Client: In the middle of this site, a hydrophobic valine sits on a helix among charged neighbours. The target is an FDX-ACB domain-containing protein from Candidatus Nomurabacteria, and the binder is a nanobody, numbered sequentially rather than by an antibody scheme.

The target sequence is: MNSENKKFKMWSLFPFITRDVAVWVPEGVLSSEVLKIIKENAGNLVIRGPELFDEFKKDGQISYAFRLVFQSFERTLTDEEINVIMTKITNKIKDKNGWQVR

The starting nanobody is: EVQLVESGGGLVQAGDSLRLSCTASGRTSRINIMAWFRQAPGKEREFVSVILTREGITDYADSVRGRFSISADSAKNTVYLQMNSLKPEDTAVYYCAVPDRGSGGSNEDESNYDHWGQGTQVTVSS

Here is the predicted structure of the unmutated complex.
Amino acid sequence: MNSENKKFKMWSLFPFITRDVAVWVPEGVLSSEVLKIIKENAGNLVIRGPELFDEFKKDGQISYAFRLVFQSFERTLTDEEINVIMTKITNKIKDKNGWQVR
Amino acid sequence: EVQLVESGGGLVQAGDSLRLSCTASGRTSRINIMAWFRQAPGKEREFVSVILTREGITDYADSVRGRFSISADSAKNTVYLQMNSLKPEDTAVYYCAVPDRGSGGSNEDESNYDHWGQGTQVTVSS
């Protein structure tokens, strides 16, 4: 068990899992609005992101793509655990009028 | 080996609430994903809700979102399904389930769950 205090953390011994999510939104929707939804639903296993890495405009819509990196300091995360989180994020995105998960 | 026991089912009227419990026993130290499924008469078993018990992260099928709430008491190896504003279409046998580690599949796909409880009947009359 890592006994160091919470002010800083050593490099975790457990692997990362990286996931991307991309969203079509109407023109006028800022990437920060999408980022807020992702961040609010991603939970505490995210060690980096959501980080915007691609932006593309087409036919009156904008696509924003974000990357999240997940890691635990206590265990190896499974794809199934991260899939629960990613499905929740995409469900929240789908609740928004005019937004579509790409 | 993991064993799951559901409880809390019953007969209620539309608009009522019920709280289901699922208690895990046996080799539970690695369980983080716990889900509820349900099967109405003549229908296939369908996903209801899931929780990551350590993180408290939850998700729901569209048909129950806003009405049902899943929670966990990790100290008791128990998850709860609070069902509010019940409708006749919620009538079903409710099952809890946990996956084996490493299966990699979708949390909404029942084929990725290897340990199931016996089920508890919920009947909602109009």

Consultant: That valine is the target's V84, and the nanobody meets its helix with all three CDR loops. Every structure and every judgement of binding here is computed, not measured.

Client: What happens with S to M at position 103 and G to N at position 104, in the binder's CDR3?

Consultant: The variant ranks far worse than the starting design, which stays. S103 and G104 both hydrogen-bond to the target's E80 through their backbones, and the serine adds another hydrogen bond. The variant has no reliable pose, and neither substitution can be blamed alone.

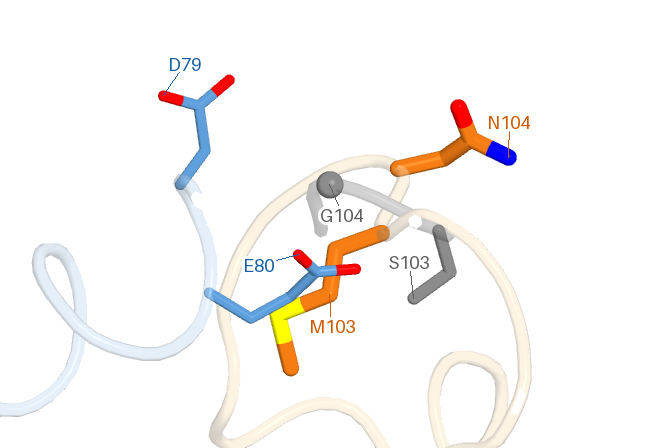
Binder substitutions S to M at 103 and G to N at 104, overlaid on the earlier pose, with old side chains gray, new ones orange and target D79 and E80 blue. These views use one predicted model apiece and draw its polar contacts as dashes; the text counts only contacts that most of the models share.

Client: And R to F at position 54, in CDR2?

Consultant: Predicted affinity falls sharply. The binder's R54 lies against the target's R75 despite their like charges, and phenylalanine yields no dependable pose. That packing may matter more than the repulsion.

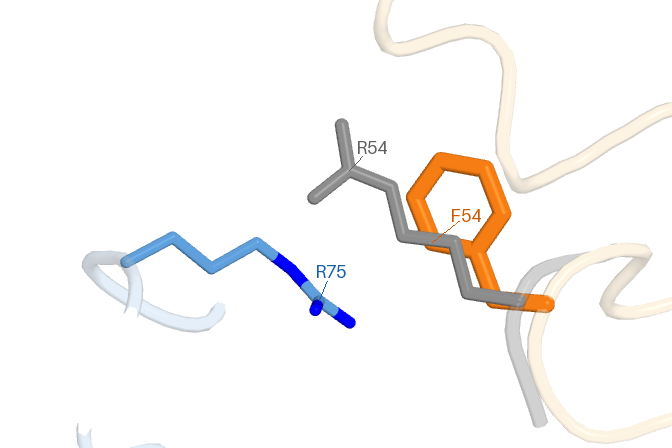
R to F at binder position 54, beside target R75.

Client: What about I to L at position 33, in CDR1?

Consultant: It is a much poorer predicted binder. Isoleucine touches the target's E80 and E81, whereas leucine touches E80 and V84. The shift hardly explains so large a drop, though branching close to the backbone may matter here.

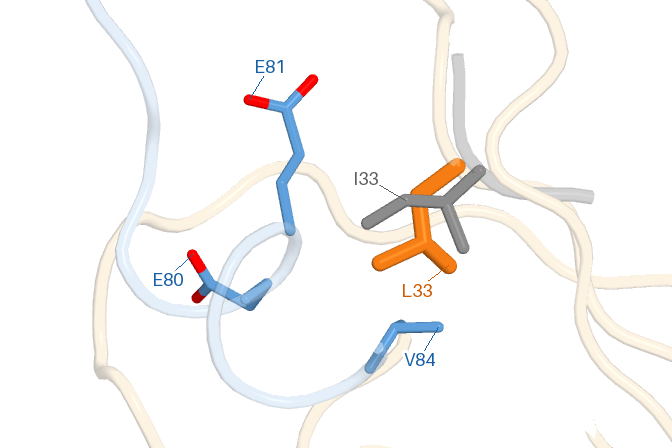
I to L at binder position 33, with target E80, E81 and V84.

Client: How about L to Y at position 52, in CDR2, with G to T at position 102, in CDR3?

Consultant: This ranks far worse. L52 nestles against the target's E81, V84 and I85, while G102 only grazes E80. No convincing pose emerges, perhaps because tyrosine crowds the helix, although threonine could contribute.

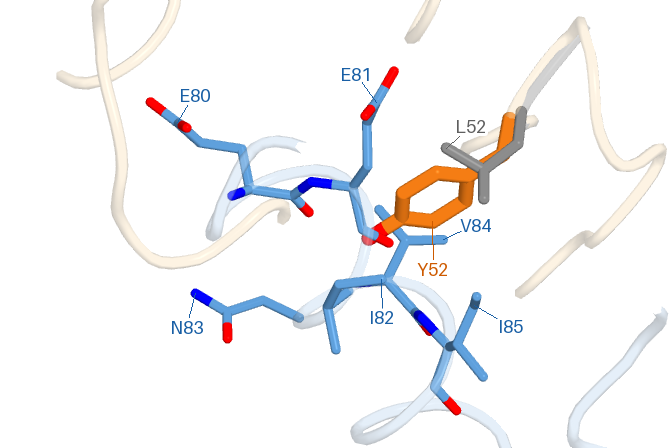
L to Y at binder position 52, overlaid on the earlier pose, with target residues E80 through I85.

Client: What does S to N at position 103 do alone?

Consultant: It makes a far poorer predicted binder, with no trustworthy pose. Asparagine can also donate hydrogen bonds, so serine's small size may be what lets this loop approach the target's E80.

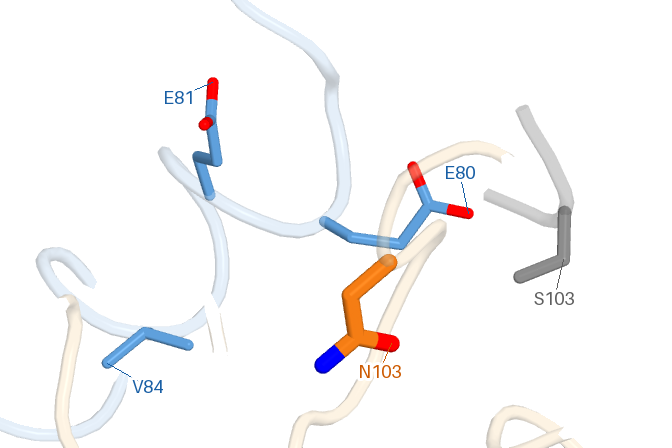
S to N at binder position 103, overlaid on the earlier pose, with target E80, E81 and V84.

Client: And L to M at position 52 with D to T at position 59, both in CDR2?

Consultant: Predicted affinity falls steeply. The variant replaces both the leucine against the helix and an aspartate that touches the target's K88 and hydrogen-bonds to N91. Its pose is uncertain, and the two effects cannot be separated.

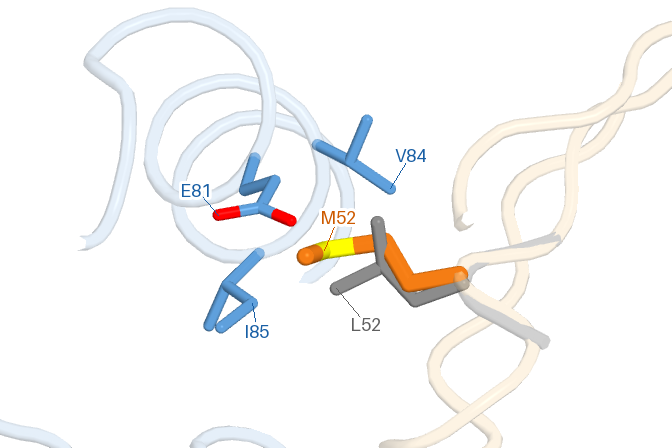
L to M at binder position 52, overlaid on the earlier pose, with target E81, V84 and I85.

Client: What about I to V at position 33 with P to V at position 99, in CDR3?

Consultant: This ranks better than the start and becomes the best design so far. V33 keeps the target's E81 and trades E80 for V84. V99 rests against E80, where proline makes no steady contact. The valines plausibly cover the helix better, but neither earns the credit alone.

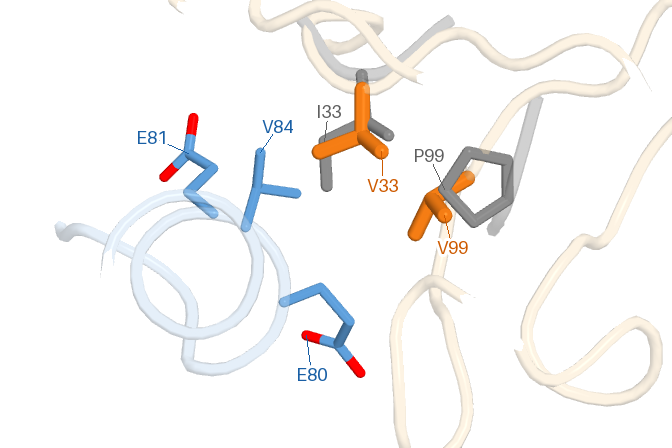
I to V at binder position 33 and P to V at 99, with target E80, E81 and V84.

Client: On that design, how does N to P at position 107, in CDR3, fare?

Consultant: Predicted affinity rises, so the proline is kept. Asparagine touches the target's V84 and hydrogen-bonds to T87. Proline gives up that bond but fits against N83, V84 and T87, and the binder's G104 gains a backbone hydrogen bond to N83. The ring may both fill the space and steady the loop.

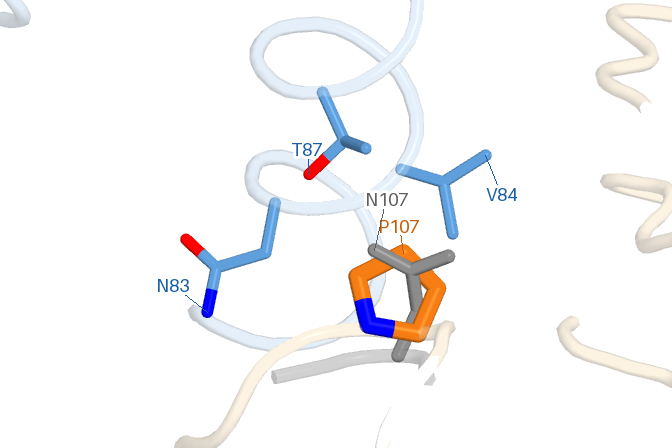
N to P at binder position 107, with target N83, V84 and T87.

Client: And V to H at position 33 with E to S at position 108, in CDR3?

Consultant: The pair ranks far worse than the best design so far, with no credible pose. Histidine may be too bulky for valine's place against the target's E81 and V84, and serine may be too short to replace E108's hydrogen bond to N91.

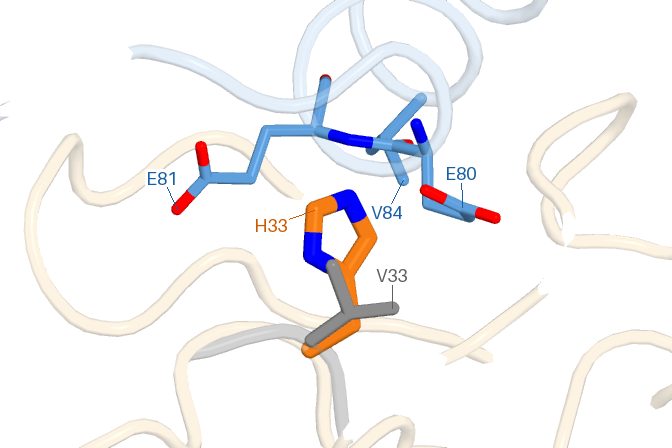
V to H at binder position 33, overlaid on the earlier pose, with target E80, E81 and V84.

Client: What about N to V at position 32, in CDR1, with R to N at position 54?

Consultant: That is a much poorer predicted binder. V32 touches the target's E81 but cannot supply asparagine's hydrogen bond, and the shorter N54 scarcely reaches R75. Either loss could be responsible.

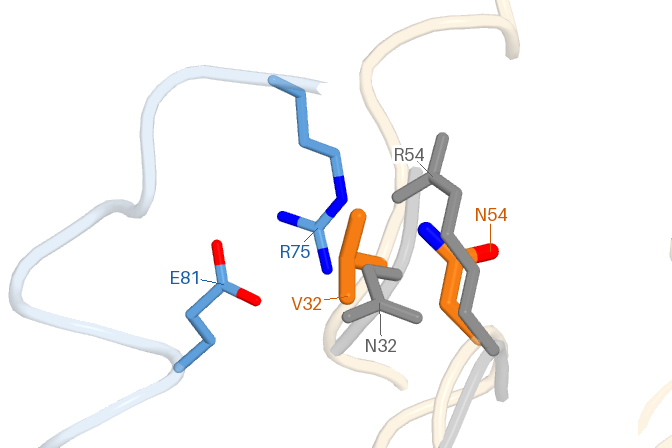
N to V at binder position 32 and R to N at 54, with target R75 and E81.

Client: How does P to H at position 107 compare?

Consultant: Predicted affinity falls a long way. Histidine still meets the target's V84 and T87 but loses N83. It probably fits less snugly, and it lacks proline's hold on the backbone.

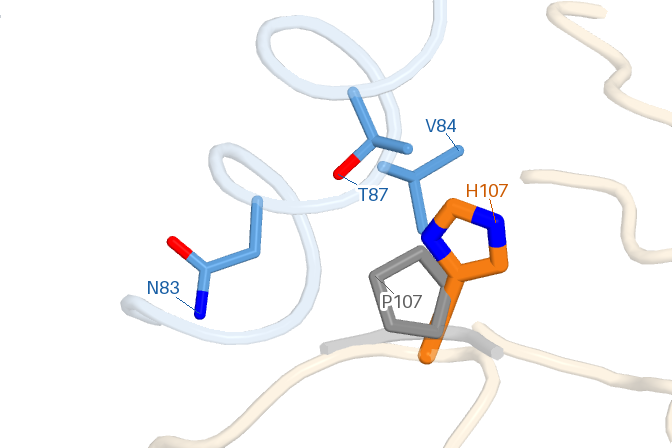
P to H at binder position 107, with target N83, V84 and T87.

Client: And D to L at position 59?

Consultant: This is a better predicted binder and is carried forward. Leucine drops the hydrogen bond to the target's N91 and lies against T87 as well as K88, whose long hydrocarbon stem can suit a nonpolar partner. The binder's framework R65 also gains a salt bridge with the target's D95, while V33 loses touch with V84.

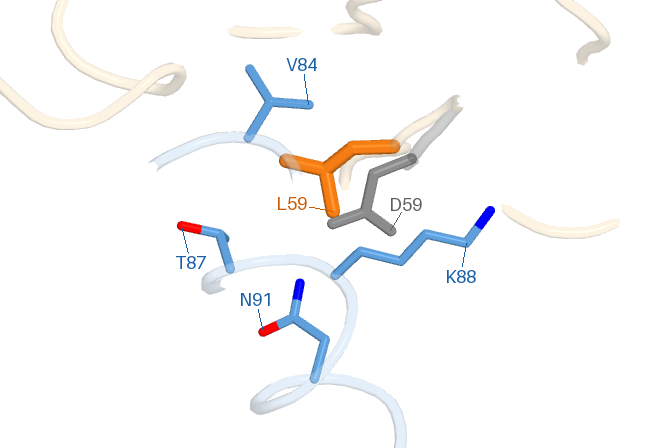
D to L at binder position 59, with target V84, T87, K88 and N91.

Client: What about P to T at position 107?

Consultant: It ranks worse, so proline stays. Threonine touches the target's V84 and hydrogen-bonds to the backbone of N83 and V84. However, the packing against N83 and T87 goes, as does the bond from the binder's G104 to N83. Shape appears to count for more here than added hydrogen bonds.

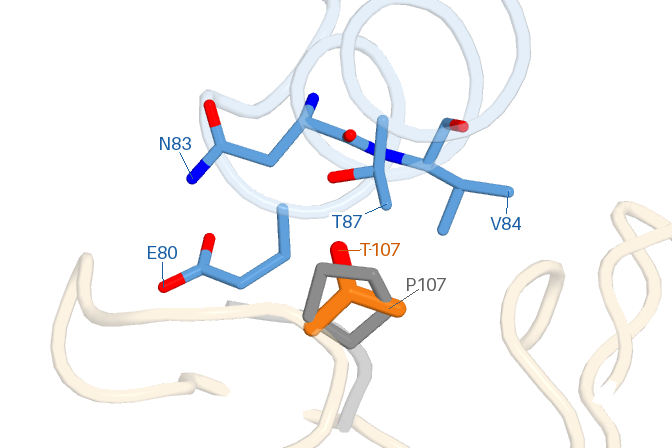
P to T at binder position 107, with target E80, N83, V84 and T87.

Client: And E to M at position 55, in CDR2?

Consultant: Predicted affinity falls. Methionine preserves the contact with the target's L45 but cannot form glutamate's salt bridge with R75. The binder's V33 picks up E80, which apparently does not make up for the missing charge pair.

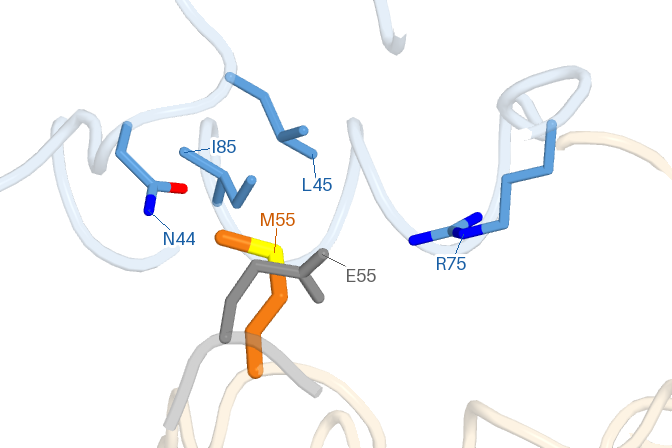
E to M at binder position 55, with target N44, L45, R75 and I85.

Client: What does L to G at position 52 do?

Consultant: It gives a far poorer predicted binder. Leucine's contacts with the target's E81, V84 and I85 dwindle to a brush with V84, and the binder's T58 loses its backbone hydrogen bond to K88. New contacts from the binder's N32 to T78, and from V33 to E80 and V84, seem unable to compensate for the gap.

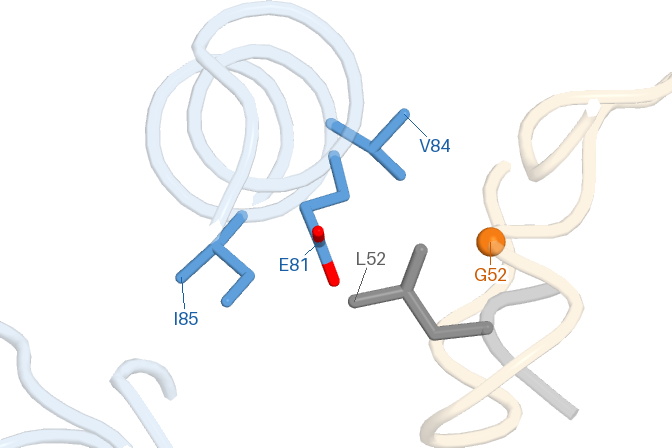
L to G at binder position 52, with target E81, V84 and I85.

Client: How about I to R at position 57, in CDR2?

Consultant: The variant ranks far worse and has no reliable pose. Isoleucine sits against the target's I85, a nonpolar spot close to K88, so a long, positive side chain is probably unwelcome.

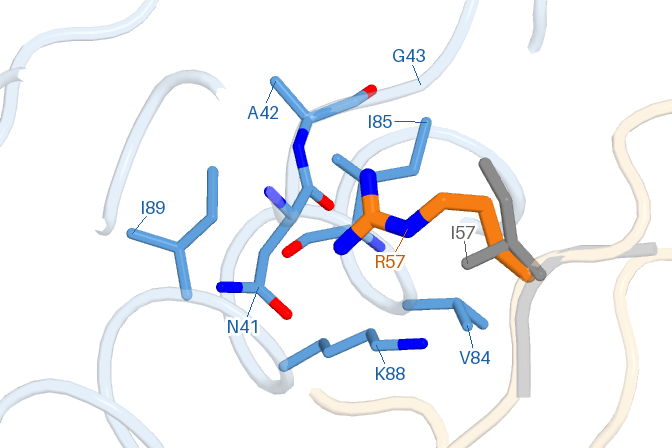
I to R at binder position 57, overlaid on the earlier pose, with nearby target residues including I85 and K88.

Client: And L to W at position 52?

Consultant: Predicted affinity falls sharply, and the pose is no longer dependable. Tryptophan likely overfills the space against the target's E81, V84 and I85. Together with glycine, this suggests a need for leucine's particular size and shape.

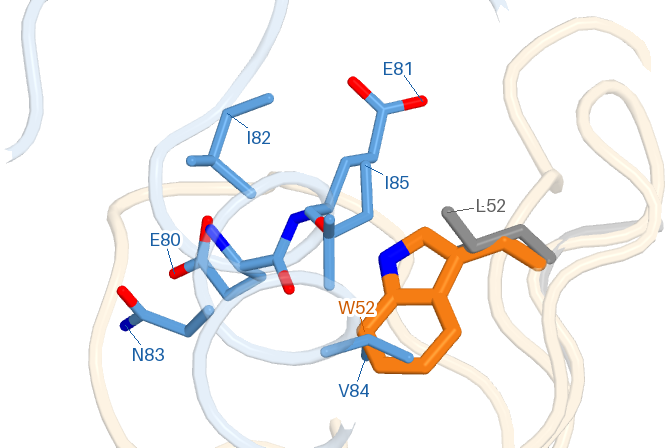
L to W at binder position 52, overlaid on the earlier pose, with target residues E80 through I85.

Client: What about I to L at position 57 with N to M at position 112, in CDR3?

Consultant: The variant ranks better, and both substitutions are kept. L57 reaches the target's K88 as well as I85, and M112 settles against E80, which asparagine only skims. The binder's E108 touches T87 and hydrogen-bonds to N91, while G104 loses its bond to N83. Broader packing may explain the gain, though neither substitution is isolated.

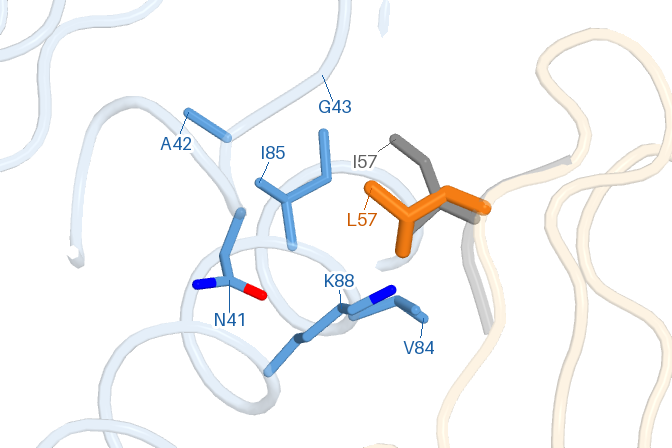
I to L at binder position 57, with nearby target residues including V84, I85 and K88.

Client: And L to I at position 57 with L to D at position 59?

Consultant: Predicted affinity falls, so both leucines stay. I57 loses the target's K88, and D59 trades T87 for a hydrogen bond to N91. The binder's R65 loses its salt bridge with D95, although V33 regains V84. This supports the leucines as a pair without apportioning their effects.

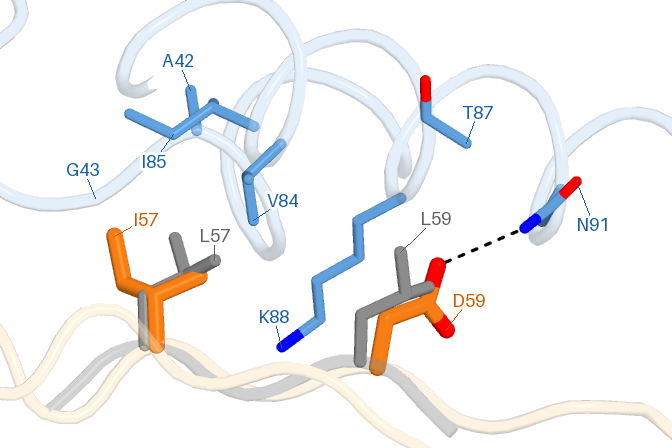
L to I at binder position 57 and L to D at 59, with nearby target residues including I85, T87, K88 and N91.

Client: Which design is best overall?

Consultant: The one carrying V33, L57, L59, V99, P107 and M112. It ranks far better than the start, and its interface is predicted with confidence.

Its sequence is: EVQLVESGGGLVQAGDSLRLSCTASGRTSRINVMAWFRQAPGKEREFVSVILTREGLTLYADSVRGRFSISADSAKNTVYLQMNSLKPEDTAVYYCAVVDRGSGGSPEDESMYDHWGQGTQVTVSS

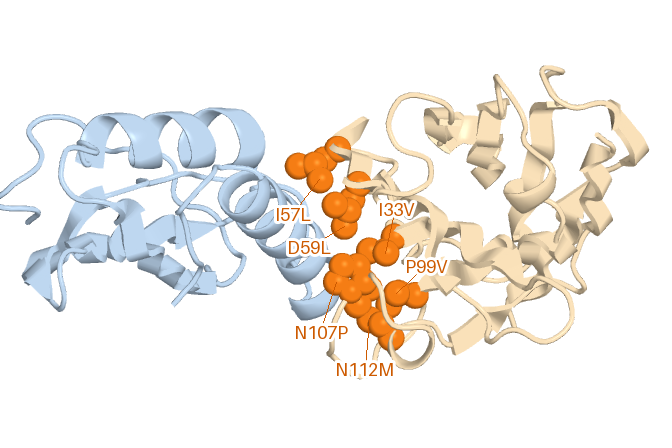
The final complex, with the target pale blue, the binder pale orange and side chains that differ from the start as orange spheres.

Client: So what does this target want from a binder?

Consultant: The predictions favor closely fitted nonpolar side chains along its helix. That means binder L52 and V50 over the target's V84, L57 and L59 along I85, T87 and K88, and P107 against N83, V84 and T87. Near the target's E80 and E81, they favor V33, V99 and M112, though each arrives with another substitution.

Around that core, they favor keeping the binder's S103, G104 and G105 for backbone hydrogen bonds to E80 and N83, and R54 and E55 facing the target's R75. Binder N32, E108 and R65 add polar links to E81, N91 and D95, though none is tested alone. The predictions argue against glycine or tryptophan at binder position 52, leucine at 33, arginine at 57, enlarging S103, removing the charge at 55, and giving up proline's fit at 107 for a polar side chain.